# Changes to a nanobody designed against an Actinomyces glyoxalase-family protein

The target was a glyoxalase/fosfomycin resistance/dioxygenase domain-containing protein from Actinomyces. Its site combined aromatic side chains on a helix and strands with two loops, one of them acidic.

Target sequence: MKADLSAYITFEGRAREALEHYQTALGGKVLIETFRKWGIPTAPGHEDDVVYGVLRTDDGFVLRVKDRASDEEPVEQGTAWALCLNGEEAERLTACWNALTEGATIIEPLQEMPWGDLNGALIDAFGIRWSVNIGSSE

Starting nanobody: QWQLVESGGGLVQAGGSLRLSCTASGFTFSRYIMGWYRQTAGNEREWVAFINRLNATNYADSVKGRFTISRDNAKNTVYLQMNSLKPEDTAVYYCATVALGAPPSRSWGQGTPVTVSS

Backbone model:
Amino acid sequence: MKADLSAYITFEGRAREALEHYQTALGGKVLIETFRKWGIPTAPGHEDDVVYGVLRTDDGFVLRVKDRASDEEPVEQGTAWALCLNGEEAERLTACWNALTEGATIIEPLQEMPWGDLNGALIDAFGIRWSVNIGSSE
Amino acid sequence: QWQLVESGGGLVQAGGSLRLSCTASGFTFSRYIMGWYRQTAGNEREWVAFINRLNATNYADSVKGRFTISRDNAKNTVYLQMNSLKPEDTAVYYCATVALGAPPSRSWGQGTPVTVSS
């Protein structure tokens, strides 16, 4: 496999829900592996949490996720990074934005900027920061 | 180079007990989830027991209540205490480690054979 680069996001028991949410928003195919399949110990009720998950979007982007194993450090998402979704397909990217807003905190609404782009920012239902920019085709 | 070396296998009568040991070298043992797989002739290896870095354990249903996994981080060793052995437990037992990467991966040693006679 050629090298690739993607986000690899750790959740606290919600990785499956998050990945399915991103699949709805971005399209694509999901693969999920569980702690149960691998025999890895978990807290009771967490056996079907995600040891490894991947979304390959229709545009060929890759998002990787997992749930924290019970012997790993607690998750802290922080403020230093965001996923950036950028392009010129206004209808499609607006639909992605609208899907991402379900359960989100809107930081800046998706709106026209002085230079003609649409731009917005949110923290999604799982605490992940997103920036979306839709270029004014020229 | 890291190594996993199993010992303690052998022949035992049904109802008997064995204690398998696995000594790790070449890496920091306490950082890894450790476990045991087994393989019967003509079948794929299957996991049997795992112990994580905080000593939480998980067992395959077929061995639950009869097998006990433990680890000694000071000795870089993981153990499998096998009690109430059955002929169905006859297999080559492999010490294993799991790395929780993307994707997760497994490594294991050469194996130690266990034969349970009826």

No laboratory data were collected; all structures and outcomes were computed. Residues are numbered sequentially along each chain, not by an antibody scheme.

Initially, the nanobody's CDR2 lay against target loop residues Gly39, Pro41 and Ser70 to Glu72, while CDR3 met target Tyr8, Trp38, Val51 and Tyr52. Each step changed the best nanobody so far, called the working design.

## 1. I51V, P103V and S105P

In the nanobody, Pro103 rested on target Tyr52, Ser105 grazed Trp38, and Ile51 had no steady contact. The predicted binding call was a large loss. No reliable pose emerged, and the starting design stayed. Moving a proline may have distorted CDR3.

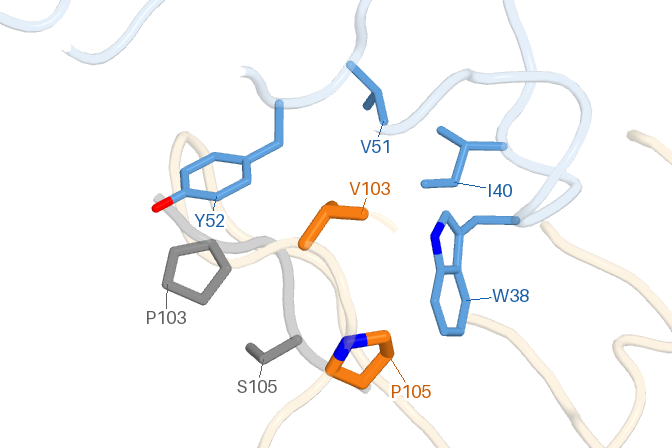
P103V and S105P, with old side chains gray, new ones orange, and target Trp38, Ile40, Val51 and Tyr52 blue. Throughout, dashed lines are the polar contacts of just the one model drawn; a bond that most other predictions lack is treated as absent in the text.

## 2. N58H and P104F

Asn58 hydrogen-bonded to the target's Gly39 backbone and touched Pro41, while Pro104 nestled against Trp38, Val51 and Tyr52. The variant's predicted affinity was far lower than the working design's. It could not be placed confidently; either bulkier side chain may have crowded the interface.

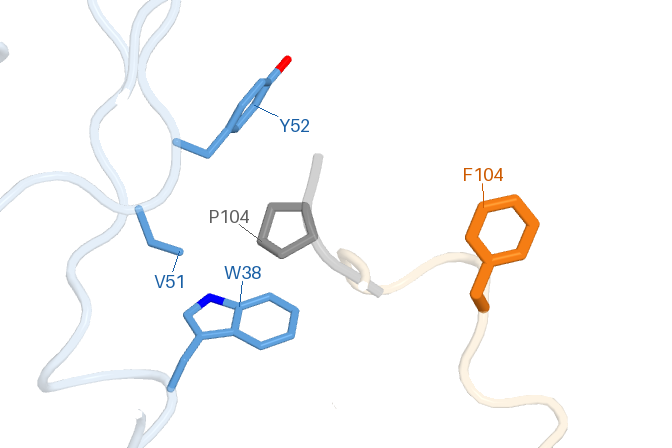
P104F, overlaid on the earlier pose, with target Trp38, Val51 and Tyr52.

## 3. N52D, N55G and A99P

Asn52 touched target Pro41 and Asp71 and hydrogen-bonded to Ser70; Asn55 and Ala99 lacked steady contacts. Binding after these changes was predicted to be weaker. Asp52 lost the hydrogen bond and sat near the like-charged Asp71. CDR3 gained contact with target Glu33 but left Tyr8, possibly because the new proline reshaped it.

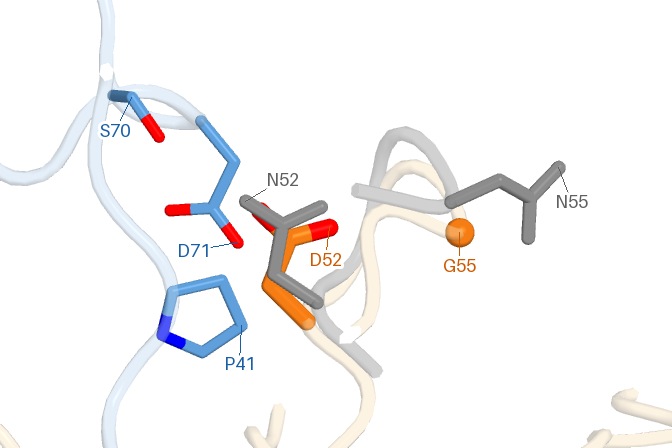
N52D and N55G with target Pro41, Ser70 and Asp71.

## 4. R53K and T57E

Arg53 formed salt bridges with target Asp71 and Glu72, and Thr57 brushed Pro41. Set against the working design, the variant was about equal in modelled binding. Lys53 kept arginine's packing and backbone hydrogen bond to Asp71 without the salt bridges, suggesting that a long, positive side chain sufficed. Neither change was retained.

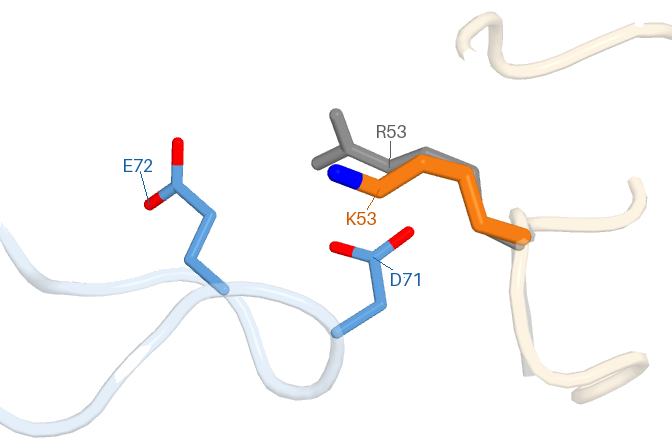
R53K with target Asp71 and Glu72.

## 5. L54K and P103L

Leu54 lay against target Asp71, and Pro103 against Tyr52. The computed binding call was a gain, and both changes entered the working design.

The new residues kept those partners. Nanobody Trp47 gained packing on target Trp38 and a hydrogen bond to the Arg36 backbone, and the nanobody's Leu100 backbone bonded to target Lys66. Bonds from Asn52 to target Ser70 and Gly101 to target Tyr8 disappeared. Lysine plausibly suited the acidic loop, and leucine may have let CDR3 resettle, but neither was tested alone.

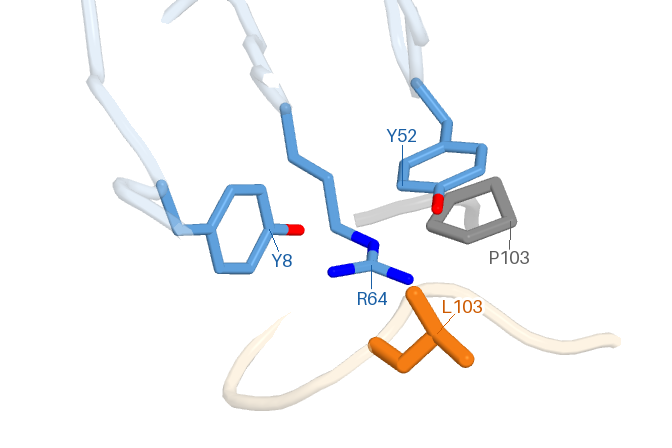
P103L, with the old binder overlaid on the new pose, beside target Tyr8, Tyr52 and Arg64.

## 6. I33V and R53A

Ile33 in CDR1 lightly touched target Ile40 and Asp71, while Arg53 paired with Asp71 and Glu72. Predicted affinity was far lower than the working design's. No dependable pose remained, perhaps because alanine offered the acidic loop neither reach nor charge.

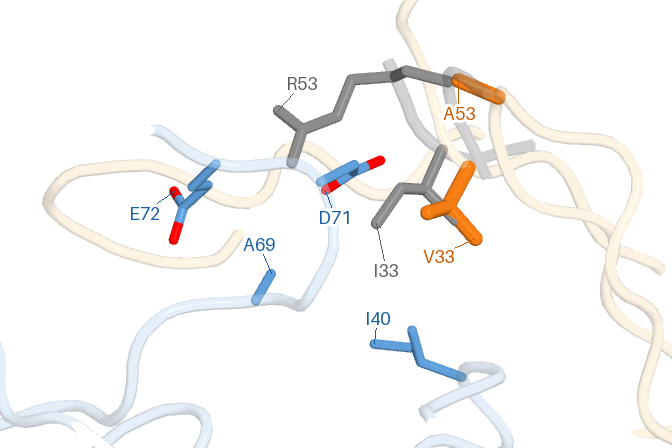
R53A and I33V with target Ile40, Asp71 and Glu72.

## 7. A56V and L100I

Ala56 grazed target Pro41, and the Leu100 backbone bonded to target Lys66. Binding afterwards was predicted to be much weaker. Val56 now leaned on Pro41, and Ile100 kept the bond and reached target Val51, which nanobody Pro104 no longer touched. These modest shifts did not explain so large a loss.

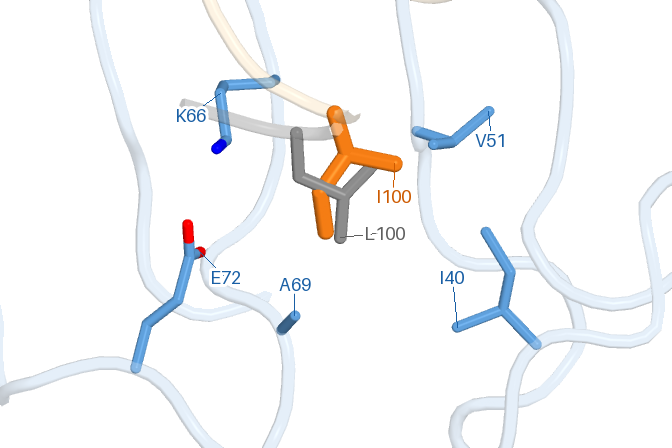
L100I with target Ile40, Val51 and Lys66.

## 8. V98I and A99S

In CDR3, Val98 sat against target Trp38, and Ala99 had no steady partner. Compared with the working design, the variant showed superior predicted binding and replaced it. Ile98 reached both Trp38 and Ile40, and nanobody Ile33 also settled against Ile40. The extra carbon probably filled out this hydrophobic patch, although Ser99, still without steady contact, may have helped indirectly.

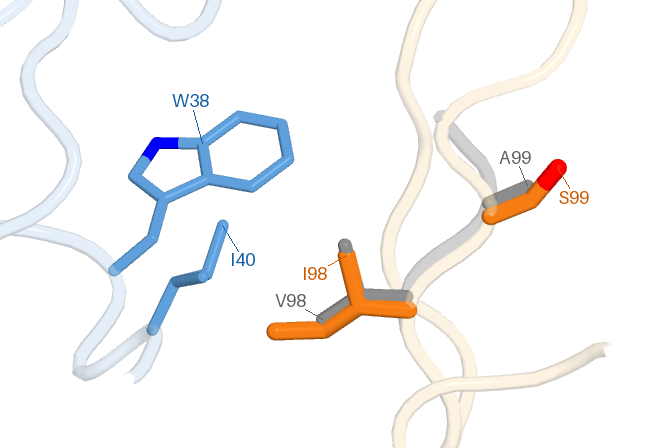
V98I and A99S with target Trp38 and Ile40.

## 9. N58Y and G101Q

Asn58 bonded to the target's Gly39 backbone beside Pro41; Gly101 had no stable contact. The binding prediction was a large loss, with no trustworthy pose. As in step 2, a ring at position 58 may have been too bulky, though losing glycine's flexibility could also have mattered.

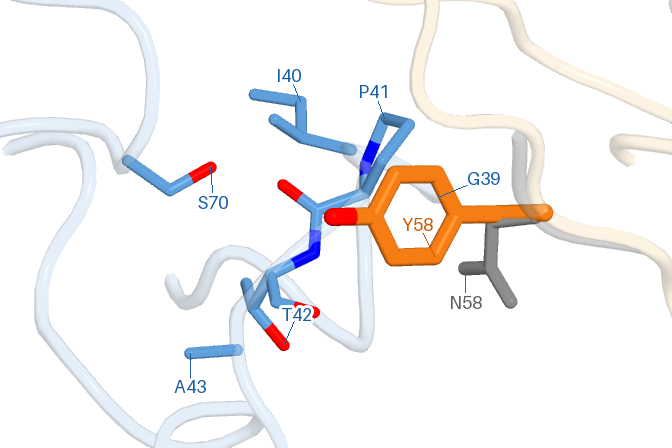
N58Y, overlaid on the earlier pose, with target Gly39, Ile40 and Pro41.

## 10. N52L and R106F

Asn52 contacted target Pro41 and Asp71, and Arg106 lay along Trp38. The variant's expected affinity was far lower than the working design's. Its placement was uncertain, so contacts offered no explanation, although both changes removed polar groups from the interface.

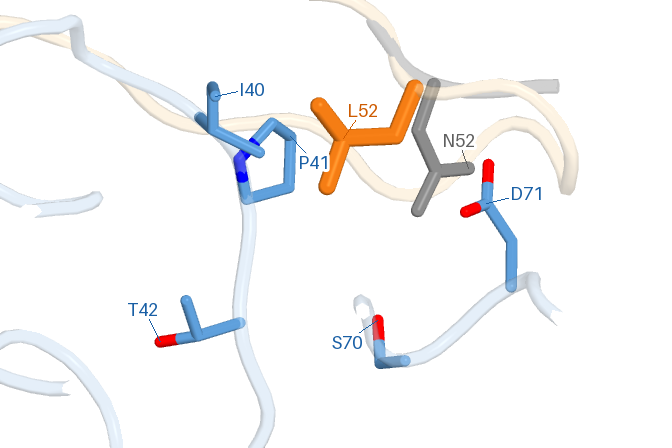
N52L, overlaid on the earlier pose, with target Pro41, Ser70 and Asp71.

## 11. F50Y and R106H

Phe50 pressed against target Gly39, and Arg106 against Trp38. Modelled binding after the changes was much weaker, and no convincing pose formed. The added hydroxyl may have lacked room, or histidine may have covered tryptophan less well than arginine did.

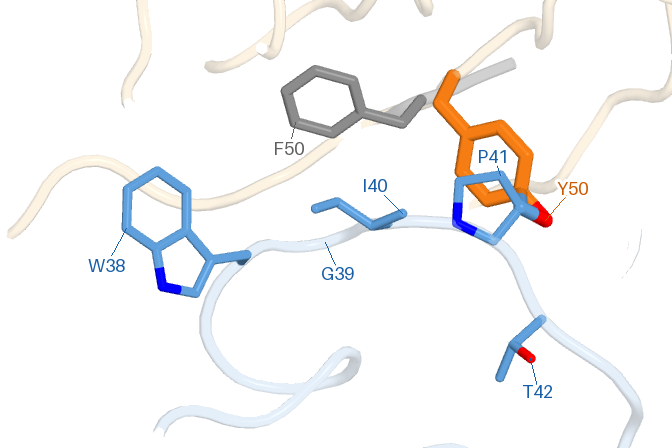
F50Y with target Trp38, Gly39 and Pro41.

## 12. R53H, K54L and T57Y

Arg53 and Lys54 both met target Asp71, while Thr57 skimmed Pro41. Against the working design, predicted binding was markedly inferior. His53 touched Asp71 without the hydrogen bond or salt bridges, nanobody Leu54 and Asn52 lost their contacts, and Tyr57 stayed peripheral. Reduced positive charge probably loosened CDR2 from the acidic loop.

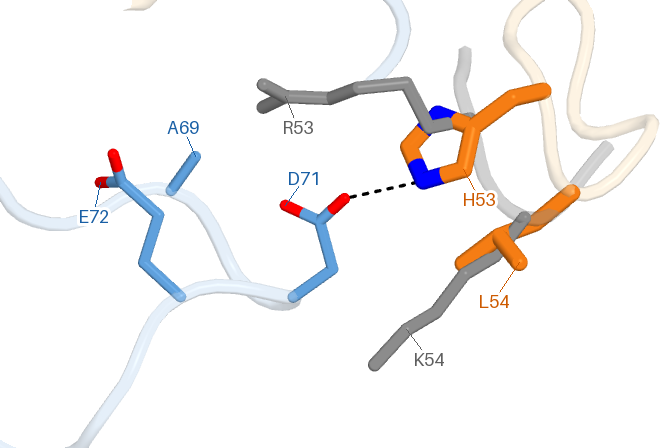
R53H and K54L with target Ala69, Asp71 and Glu72.

## 13. N52D, T57A and A102G

Asn52 touched target Pro41 and Asp71, Thr57 grazed Pro41, and the Ala102 backbone bonded to target Tyr8. The predicted binding call was a gain, and all three changes were carried forward.

The contacts persisted, with Asp52 again near the like-charged Asp71, so they did not explain the gain. N52D had accompanied a loss in step 3; here nanobody Lys54 may have offset its charge, or the companion changes may have made the difference.

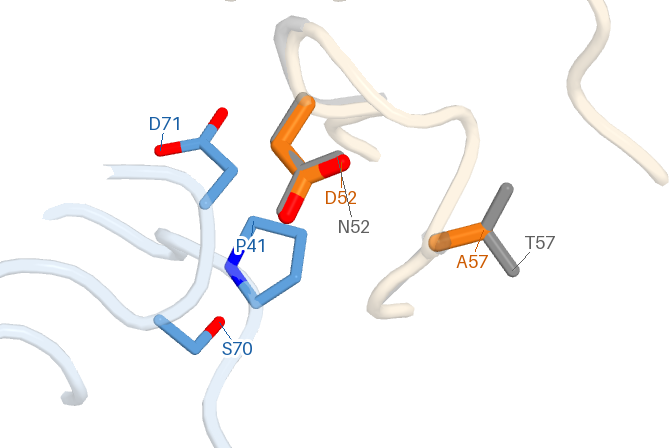
N52D and T57A with target Pro41, Ser70 and Asp71.

## 14. R53N and S105W

Arg53 bridged to target Asp71 and Glu72, and Ser105 brushed Trp38. Computed affinity was far lower than the working design's, without a reliable pose. Lost charge at position 53 was again a plausible cause, as was tryptophan's bulk.

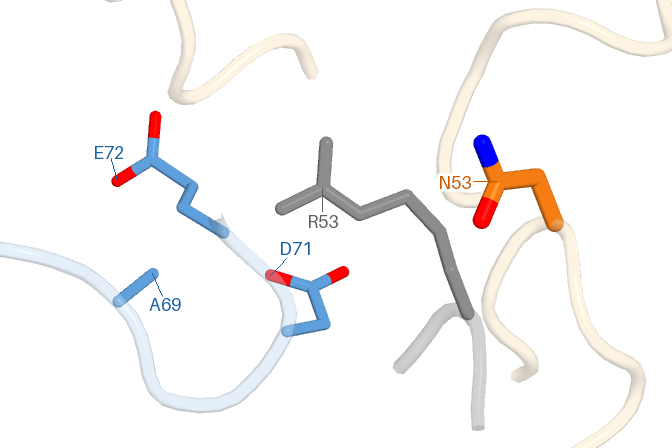
R53N with target Ala69, Asp71 and Glu72.

## 15. I33L and L103G

Ile33 rested on target Ile40, and Leu103 on Tyr8 and Tyr52. Binding afterwards was expected to be much weaker. Leu33 kept its partner, whereas Gly103 made only a backbone hydrogen bond to Tyr8, and nanobody Leu100 and Gly102 lost their backbone bonds. Removing the side chain from the tyrosines probably unseated CDR3.

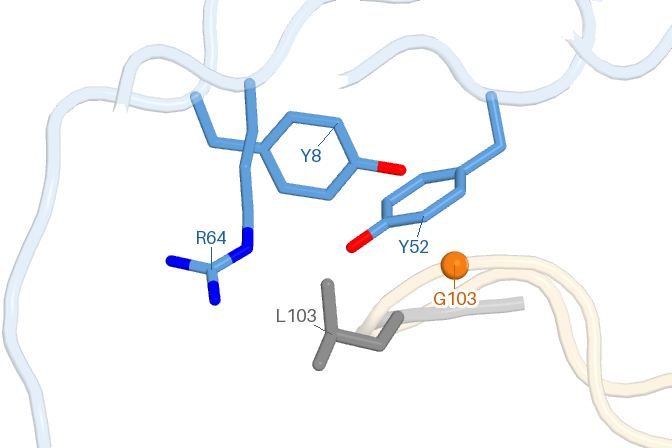
L103G with target Tyr8, Tyr52 and Arg64.

## 16. I33K and P104F

Ile33 touched target Ile40, while Pro104 fitted against Trp38, Val51 and Tyr52. Set beside the working design, the variant was far inferior in predicted binding. It found no settled pose, consistent with charge entering a hydrophobic patch or, as in step 2, an oversized ring replacing proline.

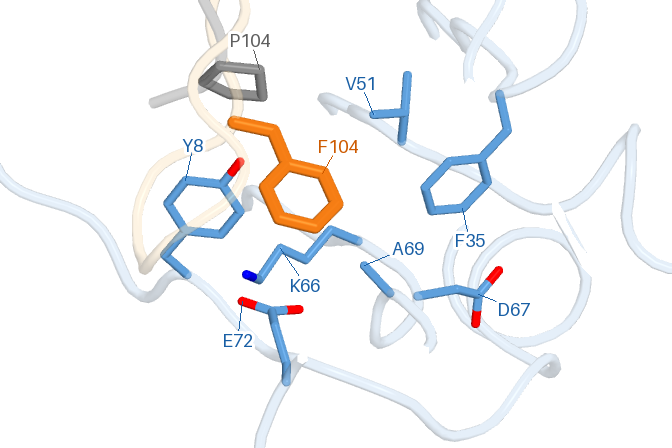
P104F with target Tyr8, Phe35, Val51 and Lys66.

## 17. I33E and D52N

Ile33 contacted target Ile40, and Asp52 met Pro41 and Asp71. The computed binding call was a large loss. Neither new residue held a steady contact, and nanobody Arg53 lost its packing and backbone bond to Asp71. Framework residues Tyr37 and Glu44 instead reached target Trp38 and Lys37, respectively. A charge facing Ile40 may have displaced the nanobody.

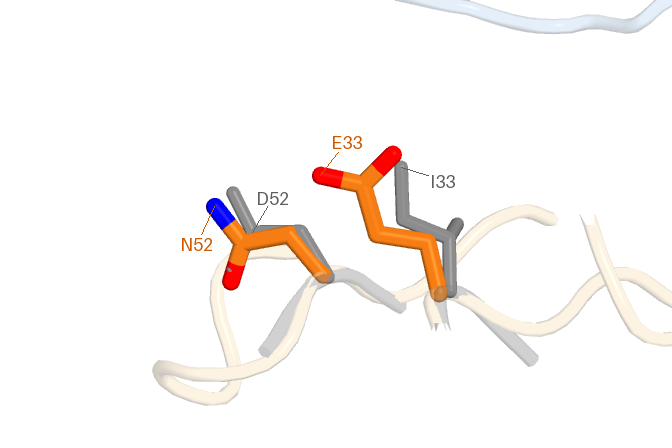
D52N and I33E, with the old binder overlaid on the new pose.

## Final design and target preferences

The best design came from step 13. It carried N52D, L54K, T57A, V98I, A99S, A102G and P103L, and was predicted to bind far better than the start, with a confidently modelled interface.

Final nanobody: QWQLVESGGGLVQAGGSLRLSCTASGFTFSRYIMGWYRQTAGNEREWVAFIDRKNAANYADSVKGRFTISRDNAKNTVYLQMNSLKPEDTAVYYCATISLGGLPSRSWGQGTPVTVSS

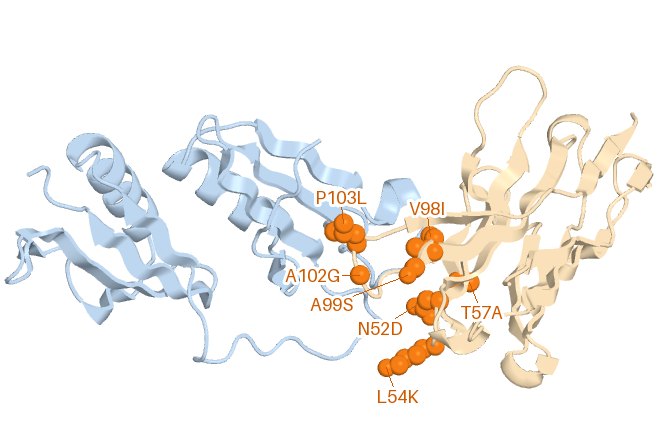
The final complex, with the target pale blue, the binder pale orange and side chains differing from the start as orange spheres.

Because changes came in groups, preferences at single positions remained inferences. Opposite target Asp71 and Glu72, the predictions favored long, positive side chains: arginine or lysine at nanobody position 53, and lysine at 54. Against target Trp38 and Ile40 they favored a hydrophobic pair, Ile33 and Ile98, with nanobody Trp47 and Arg106 also covering Trp38. Around target Tyr8, Val51 and Tyr52, they favored the nanobody's aliphatic Leu103 and compact Pro104, supported by backbone hydrogen bonds from positions 100 and 102. Target Gly39 was best served by nanobody Phe50 for packing and Asn58 for hydrogen bonding.

The predictions disfavored variants with a charge at nanobody position 33, a shorter, uncharged residue at 53, glycine at 103, or aromatic rings at 58, 104 or 106.